# A nanobody against a helical face of an L7Ae family protein

A protein surface that mixes hydrocarbon with charge poses a double problem: a partner must cover the greasy parts without stranding polar groups away from water. This site, on a ribosomal L7Ae/L30e/S12e/Gadd45 family protein from Candidatus Faeciplasma, offered helices bearing isoleucine and phenylalanine, bordered by lysines. All structures and binding effects described here were computed, not measured, and may be mistaken.

Target sequence: MKRNDITGILTICRKSGKLIVGMDEVKNSCRCGKAVGVIVTCDLAKNSRSEISQVCFAEGVQMYVTTLDMEDIGYALGKMYGVMAVTDPGFMNAMKKNLKKAALDSDSLECE

Starting nanobody: EVQLVESGGGLVQAGGSLRLSCVASGILPSDNILAWYRQPPGNERDWVATIMRDLISYADSVKGRFTVSRDNAKNTLYLQMNSLEPEDTATYYCWDYNRGIWGQGTLVTVSS

This is the structural model for those sequences.
């Protein structure tokens, strides 16, 4: 299963108030200690990925990449987002089984 | 080891209804994140609906036509499908995000 393996859990995570969306909000959630993990879309622009990667590194928050692109996220959540933070360890643990950890030096992500 | 088994699929004419069941061989905690997915012939698996406790979300393509429910005493997840369209033809799978397990699938064919 490829593109849809975290779609459903993202929607419930959002409805439960445990998913923070958008670059500024996600960065703030990392800095204030609410974020337990950050998820980026596979098509997130390089500058935006560098921006959030630096915050994740500085704050000790693990960054993950999903095979979903921003259009897929828009379908699932009602608006397109490239950057999201999970604030609940239970949701993060369930999601990360279907995610890859992102490396700081990755030049591109795969939308596969 | 918990297993999921879907049933209730079959051939139905457009406009008809079917109720799918997903029975677990063990306890399905109410906090587990459960979902229905479907795979149209020759296509990738698509998200249909997700449930955790009282929170439910649906894909736009099925809203108002499909209803998810669960019976915790029977460890069973249901999908009531109404107003079926030929585009609903697919193998339907249930998924437990927390355990990382899929069912075997049940085929639904909607004829015009």
């Amino acid at each position: 299963m490829k593109r849809n393996d975290i779609t459903g859990i993202l929607t419930i995570c959002r409805k439960s108030g445990k998913l923070i969306v958008g670059m500024d909000e996600v960065k703030n959630s990392c800095r204030c200690g609410k974020a337990v993990g950050v998820i980026v879309t596979c098509d997130l622009a390089k500058n935006s990925r560098s921006e959030i990667s630096q915050v994740c590194f500085a704050e000790g928050v693990q960054m993950y990449v999903t095979t979903l692109d921003m259009e897929d996220i828009g379908y699932a959540l009602g608006k397109m987002y490239g950057v999201m933070a999970v604030t609940d360890p239970g949701f993060m643990n369930a999601m990360k089984k279907n995610l890859k950890k992102a490396a700081l030096d990755s030049d591109s992500l795969e939308c596969e | 080891e918990v297993q999921l088994v879907e049933s209730g699929g079959g051939l139905v004419q457009a406009g008809g209804s079917l109720r799918l069941s997903c029975v677990a061989s063990g306890i399905l905690p109410s906090d587990n994140i459960l979902a229905w997915y479907r795979q149209p012939p020759g296509n990738e698996r698509d998200w249909v609906a997700t449930i955790m406790r009282d929170l439910i979300s649906y894909a736009d393509s099925v809203k108002g036509r499909f209803t998810v429910s669960r019976d915790n005493a029977k460890n069973t997840l249901y999908l009531q499908m109404n107003s079926l369209e030929p585009e609903d033809t697919a193998t339907y799978y249930c998924w437990d995000y927390n355990r990382g397990i899929w069912g075997q699938g049940t085929l639904v064919t909607v004829s015009s």

Numbering runs sequentially along each chain, not by an antibody convention. Each candidate was made from, and compared with, the best design so far, called the incumbent.

## CDR2 and the edges of the site

The first candidate carried M52Y in CDR2, and the modelled interaction grew stronger. Methionine had packed against the target's Ile12 and Phe91. Tyrosine kept both, reached Ser16 and hydrogen-bonded to Lys18. A ring with a polar tip plausibly suited this border between hydrocarbon and charge. Although the binder's Arg53 now lay near the like-charged Lys18, and its Trp47 and Tyr97 lost some contacts, this became the incumbent.

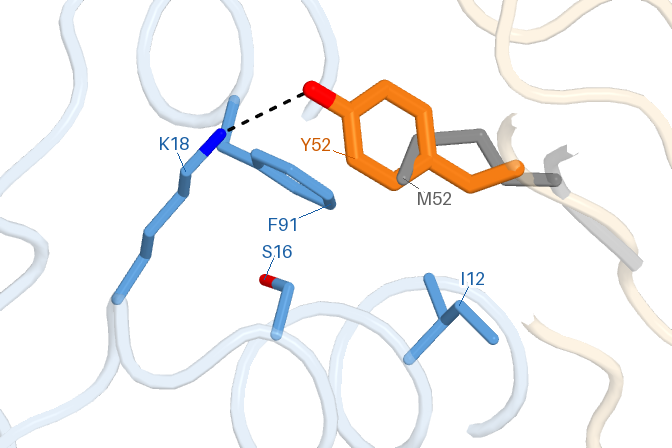
M52Y beside the target's Ile12, Ser16, Lys18 and Phe91, with the old side chain gray, the new one orange and target residues blue. Dashes in these pictures mark polar contacts in a single prediction; the text counts only contacts that most of the models share.

G100M, in CDR3, left the modelled interaction essentially unchanged. Glycine had only grazed the target's Lys97, whereas methionine lay against it. Covering a flexible lysine perhaps offered little, and the edit was not kept.

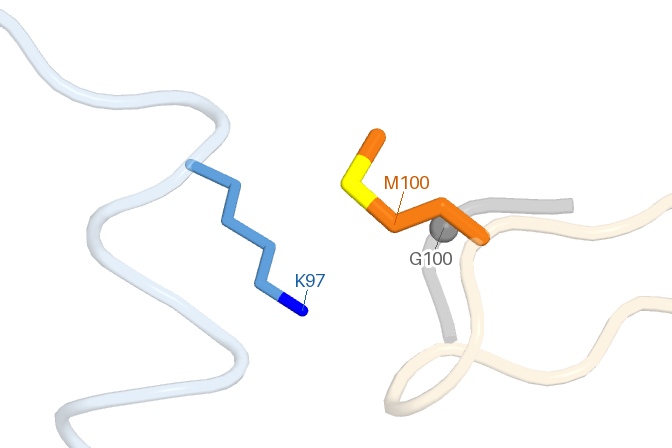
G100M beside the target's Lys97.

The next candidate combined P29S and D31G in CDR1 with N98F in CDR3; its modelled interaction was weaker. Neither CDR1 position touched the target consistently, before or after. Asn98 had hydrogen-bonded through its backbone to the target's Lys97, while phenylalanine found no steady partner. That loss or a looser CDR1 could have been responsible.

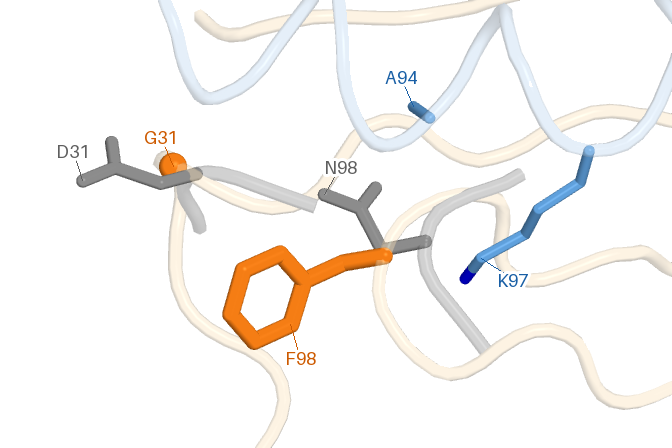
N98F and D31G, with the target's Ala94 and Lys97.

With L55W in CDR2, the modelled interaction became much weaker. Tryptophan retained leucine's contacts with the target's Ile12 and Ser16 and added Phe91, but the binder's Tyr52 lost both Ser16 and its hydrogen bond to Lys18. The large indole seemingly gained its ground at a neighbour's expense.

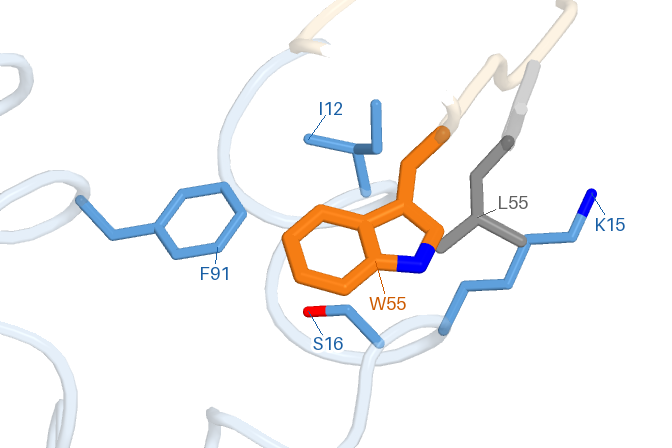
L55W among the target's Ile12, Lys15, Ser16 and Phe91.

## The face around the target's Gly8 and Ile12

T50F, also in CDR2, weakened the modelled interaction sharply. Threonine had packed on the target's Gly8 and Ile12 and hydrogen-bonded to the Gly8 backbone. Glycine leaves a helix backbone open to close approach, and a bulky ring without a hydroxyl probably fitted badly there. No reliable binding arrangement emerged.

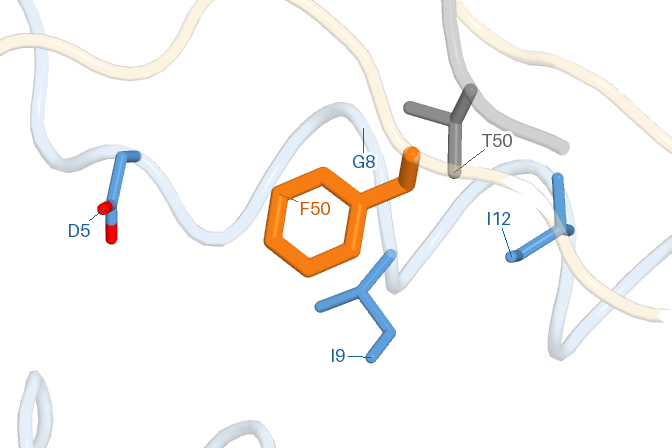
T50F near the target's Asp5, Gly8, Ile9 and Ile12.

A much weaker modelled interaction followed Y97I in CDR3. Tyrosine had rested on the target's Ile9 and hydrogen-bonded to its backbone. Isoleucine offered hydrocarbon without the ring's reach or hydroxyl, which may explain why the binder could not be placed with confidence.

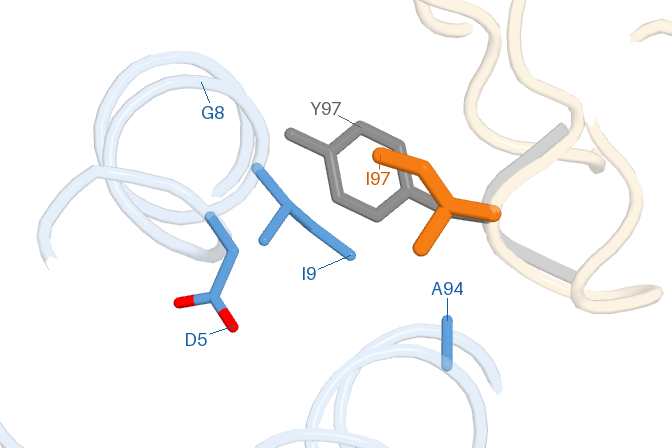
Y97I laid onto the earlier design's pose, with the target's Asp5, Gly8, Ile9 and Ala94.

Back in CDR2, Y52I made the modelled interaction far weaker. Tyrosine had spanned the target's Ile12, Ser16, Phe91 and Lys18; with isoleucine, the docking was uncertain. Since methionine had supported a complex without the Lys18 bond, the likelier difficulty was isoleucine's short, branched shape.

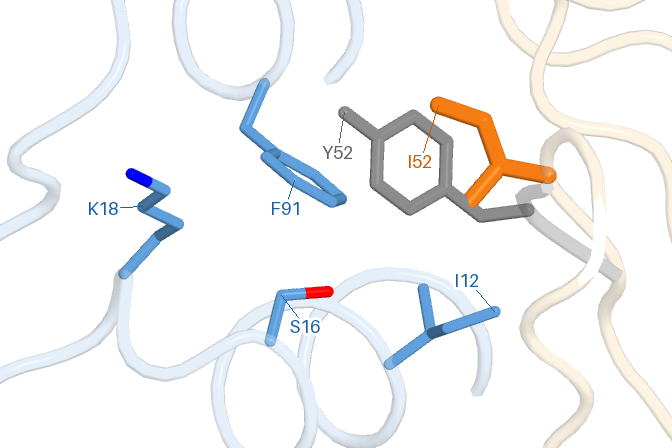
Y52I with the target's Ile12, Ser16, Lys18 and Phe91.

T50L and S57M in CDR2, together with Y97V in CDR3, weakened the modelled interaction greatly and left no dependable pose. The edits removed the hydroxyls of Thr50 and Tyr97, residues that had bonded to the target's backbone at Gly8 and Ile9. They also enlarged Ser57, which had brushed the target's Thr11, Ile12 and Lys15. No single edit could be blamed.

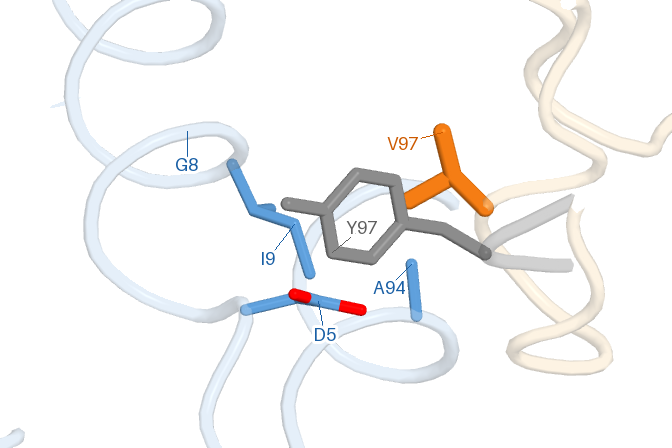
Y97V with the target's Asp5, Gly8, Ile9 and Ala94.

## The CDR2 flank and neighbouring loops

The modelled interaction held about level when I56T and S57A in CDR2 were combined with N98F. Positions 56 and 98 kept their backbone hydrogen bonds to the target's Lys15 and Lys97, respectively, and Ala57 settled against Thr11 and Ile12. The binder's Tyr97 traded its bond to Ile9 for one to Lys97, while its Leu55 left Ile12. Gains and losses may have cancelled, and the incumbent stayed.

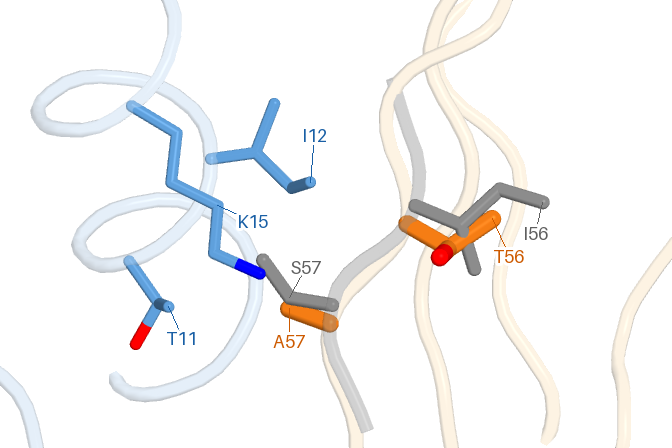
S57A and I56T beside the target's Thr11, Ile12 and Lys15.

I33W, in CDR1, produced a far weaker modelled interaction. Isoleucine had packed against the target's Ile9 and Phe91. Tryptophan was just as compatible with such nonpolar partners but probably too large for the space, and no convincing complex was found.

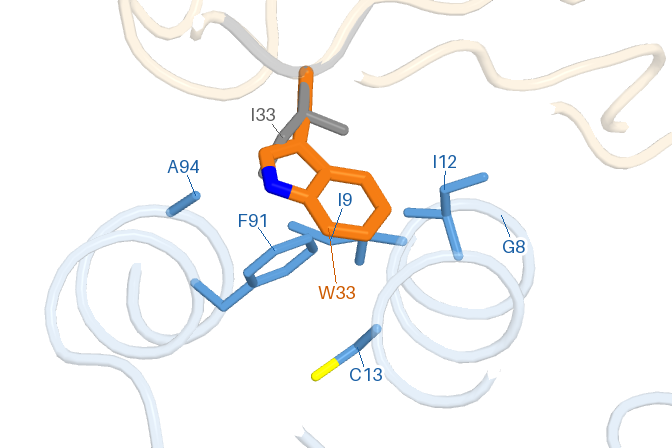
I33W laid onto the earlier design's pose, with the target's Gly8, Ile9, Ile12, Cys13, Phe91 and Ala94.

Under I56V in CDR2, the modelled interaction strengthened. Both residues made the same backbone hydrogen bond to the target's Lys15, so the contacts did not explain the gain. Val56 joined Tyr52 in the new incumbent.

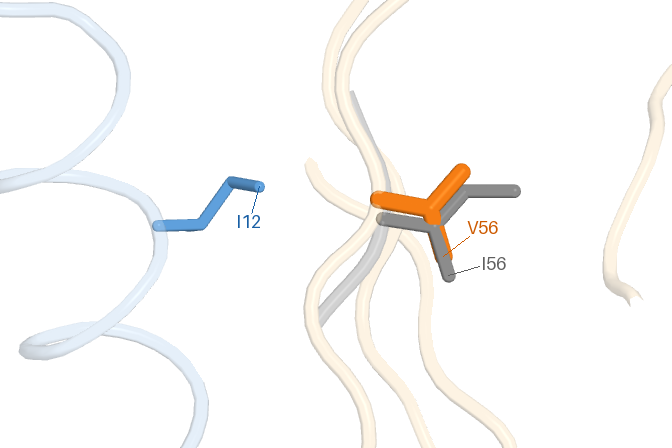
I56V with the target's Ile12.

Y97D left the modelled interaction much weaker, with no trustworthy placement of the binder. It replaced the CDR3 ring that had covered the target's Ile9, and bonded to its backbone, with a short carboxylate. Lost reach and the cost of burying a charge were both plausible causes.

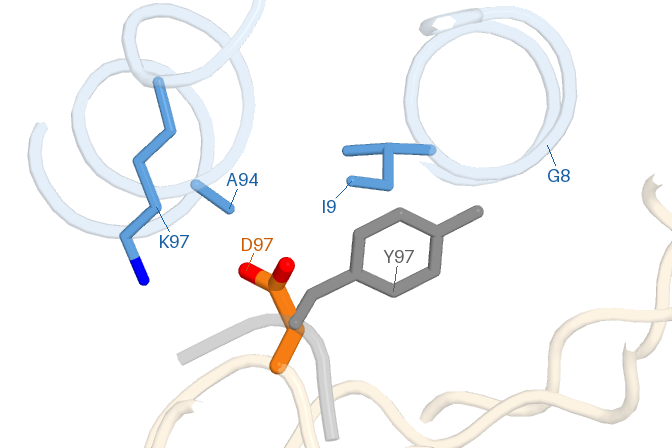
Y97D with the target's Gly8, Ile9, Ala94 and Lys97.

The CDR2 edit S57N also weakened the modelled interaction greatly. Serine had hydrogen-bonded to the target's Thr11. Asparagine bonded to Thr11, its backbone and Lys15, and packed on Ile12, so the contacts alone gave no reason for the decline. As alanine had been tolerated alongside other edits, this position may have favored a small side chain.

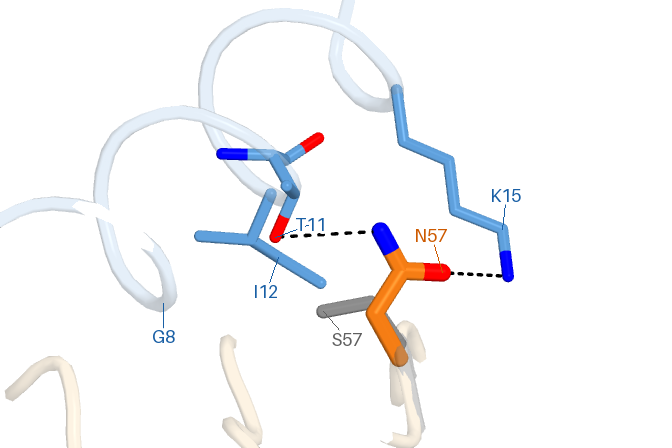
S57N beside the target's Gly8, Thr11, Ile12 and Lys15.

## The patch around the target's Phe91

N32L and I33A in CDR1, combined with N98F, gave a stronger modelled interaction. Position 32 made no lasting target contact either way, and Ala33 lost Phe91 and only skimmed Ile9. Phe98 gave up the backbone bond to the target's Lys97 and packed on Gly90, Phe91 and Ala94, a nonpolar bed suited to a ring. The binder's Trp47, Leu55 and Tyr97 also gained contacts.

Phe98 had not occupied this patch in the earlier candidates that retained Ile33, so alanine may have made room for it. No variant isolated these effects, and all three edits passed into the incumbent.

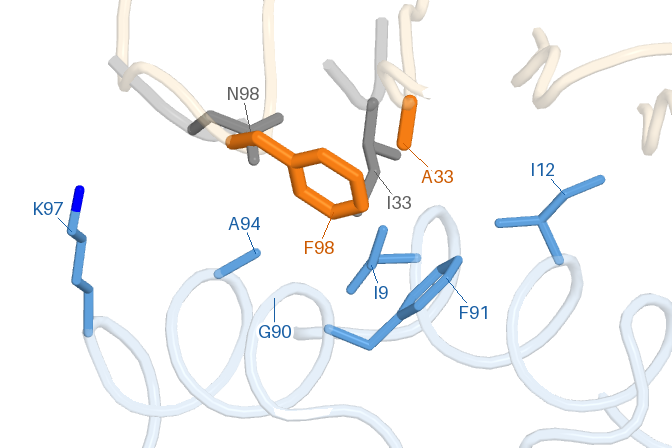
N98F and I33A with the target's Ile9, Ile12, Gly90, Phe91, Ala94 and Lys97.

With Y52M and V56Y in CDR2 and F98D in CDR3, the modelled interaction turned far weaker. The pose shifted: Met52 packed on the target's Ile9, Ile12, Gly90 and Phe91 but lost Ser16 and Lys18. Tyr56 kept the backbone bond to Lys15, while Asp98 lay only loosely against the target's Asn93, Ala94 and Lys97. The binder's Thr50 lost its bond to Gly8. Removing both rings probably mattered, though the edits could not be separated.

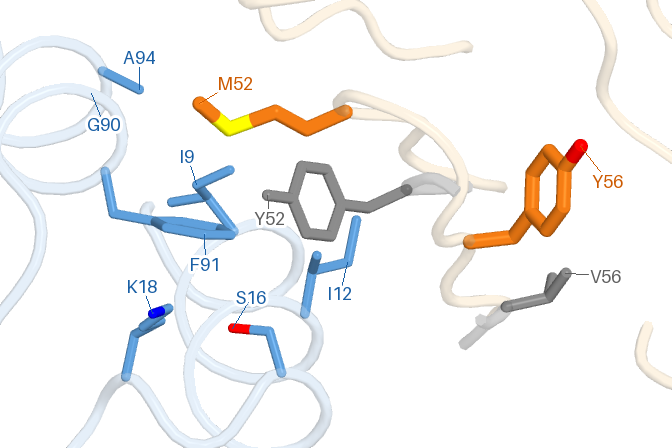
Y52M and V56Y with the target's Ile9, Ile12, Ser16, Lys18, Gly90, Phe91 and Ala94.

The CDR3 edit Y97N weakened the modelled interaction substantially. Tyrosine had covered the target's Gly8 and Ile9 and bonded to the Ile9 backbone. Asparagine instead bonded to Asp5 and the Ala94 backbone and packed on Ala94, while the binder's Thr50 lost its Gly8 bond. The new polar links evidently did not compensate for the lost ring.

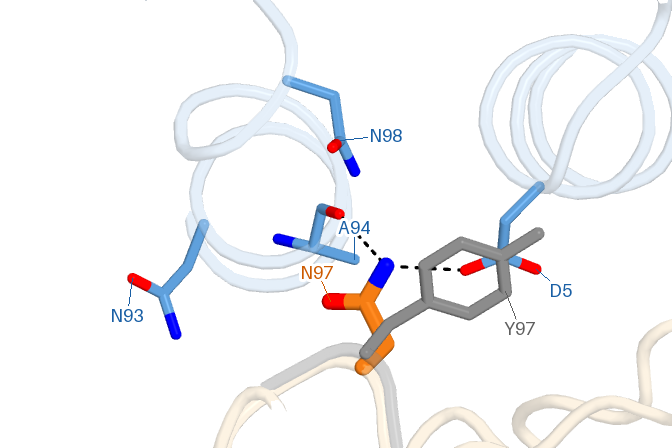
Y97N with the target's Asp5, Asn93, Ala94 and Asn98, the old binder laid onto the new pose.

## The interface as a whole

The best design carried N32L, I33A, M52Y, I56V and N98F. Its modelled interaction was far stronger than that of the starting nanobody, and its interface was predicted with confidence.

Final sequence: EVQLVESGGGLVQAGGSLRLSCVASGILPSDLALAWYRQPPGNERDWVATIYRDLVSYADSVKGRFTVSRDNAKNTLYLQMNSLEPEDTATYYCWDYFRGIWGQGTLVTVSS

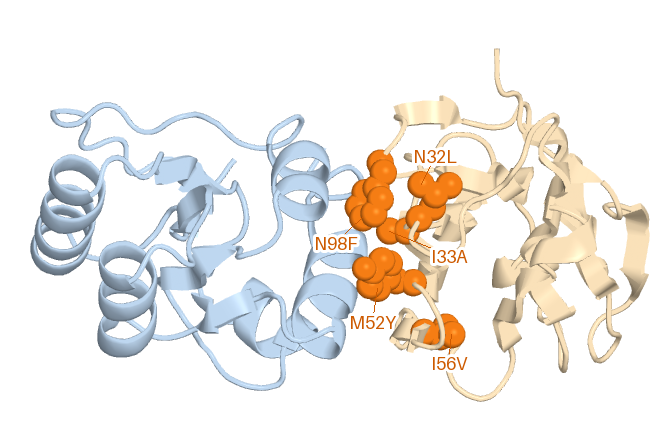
The final complex, with the target pale blue, the binder pale orange and side chains that differ from the start as orange spheres.

The predictions favored three aromatic binder residues: Tyr52 bridging the target's Ile12, Phe91 and Lys18; Tyr97 covering Gly8 and Ile9 with a hydrogen bond to the Ile9 backbone; and Phe98, in company with Ala33 and Leu32, against Gly90, Phe91 and Ala94. Compact binder residues completed the fit. Thr50 bonded to the Gly8 backbone, Ser57 to Thr11 and the Val56 backbone to Lys15, while Leu55 covered Ile12 and Ser16. The framework's Trp47 lay on Thr7 and Gly8, but was never varied.

The predictions disfavored bulky rings at binder positions 33, 50 and 55, side chains larger than serine at 57, isoleucine at 52, and every tested replacement of Tyr97. Added contacts were not enough in themselves: this target appeared to want rings on its nonpolar patches and compact side chains close to its helix backbone.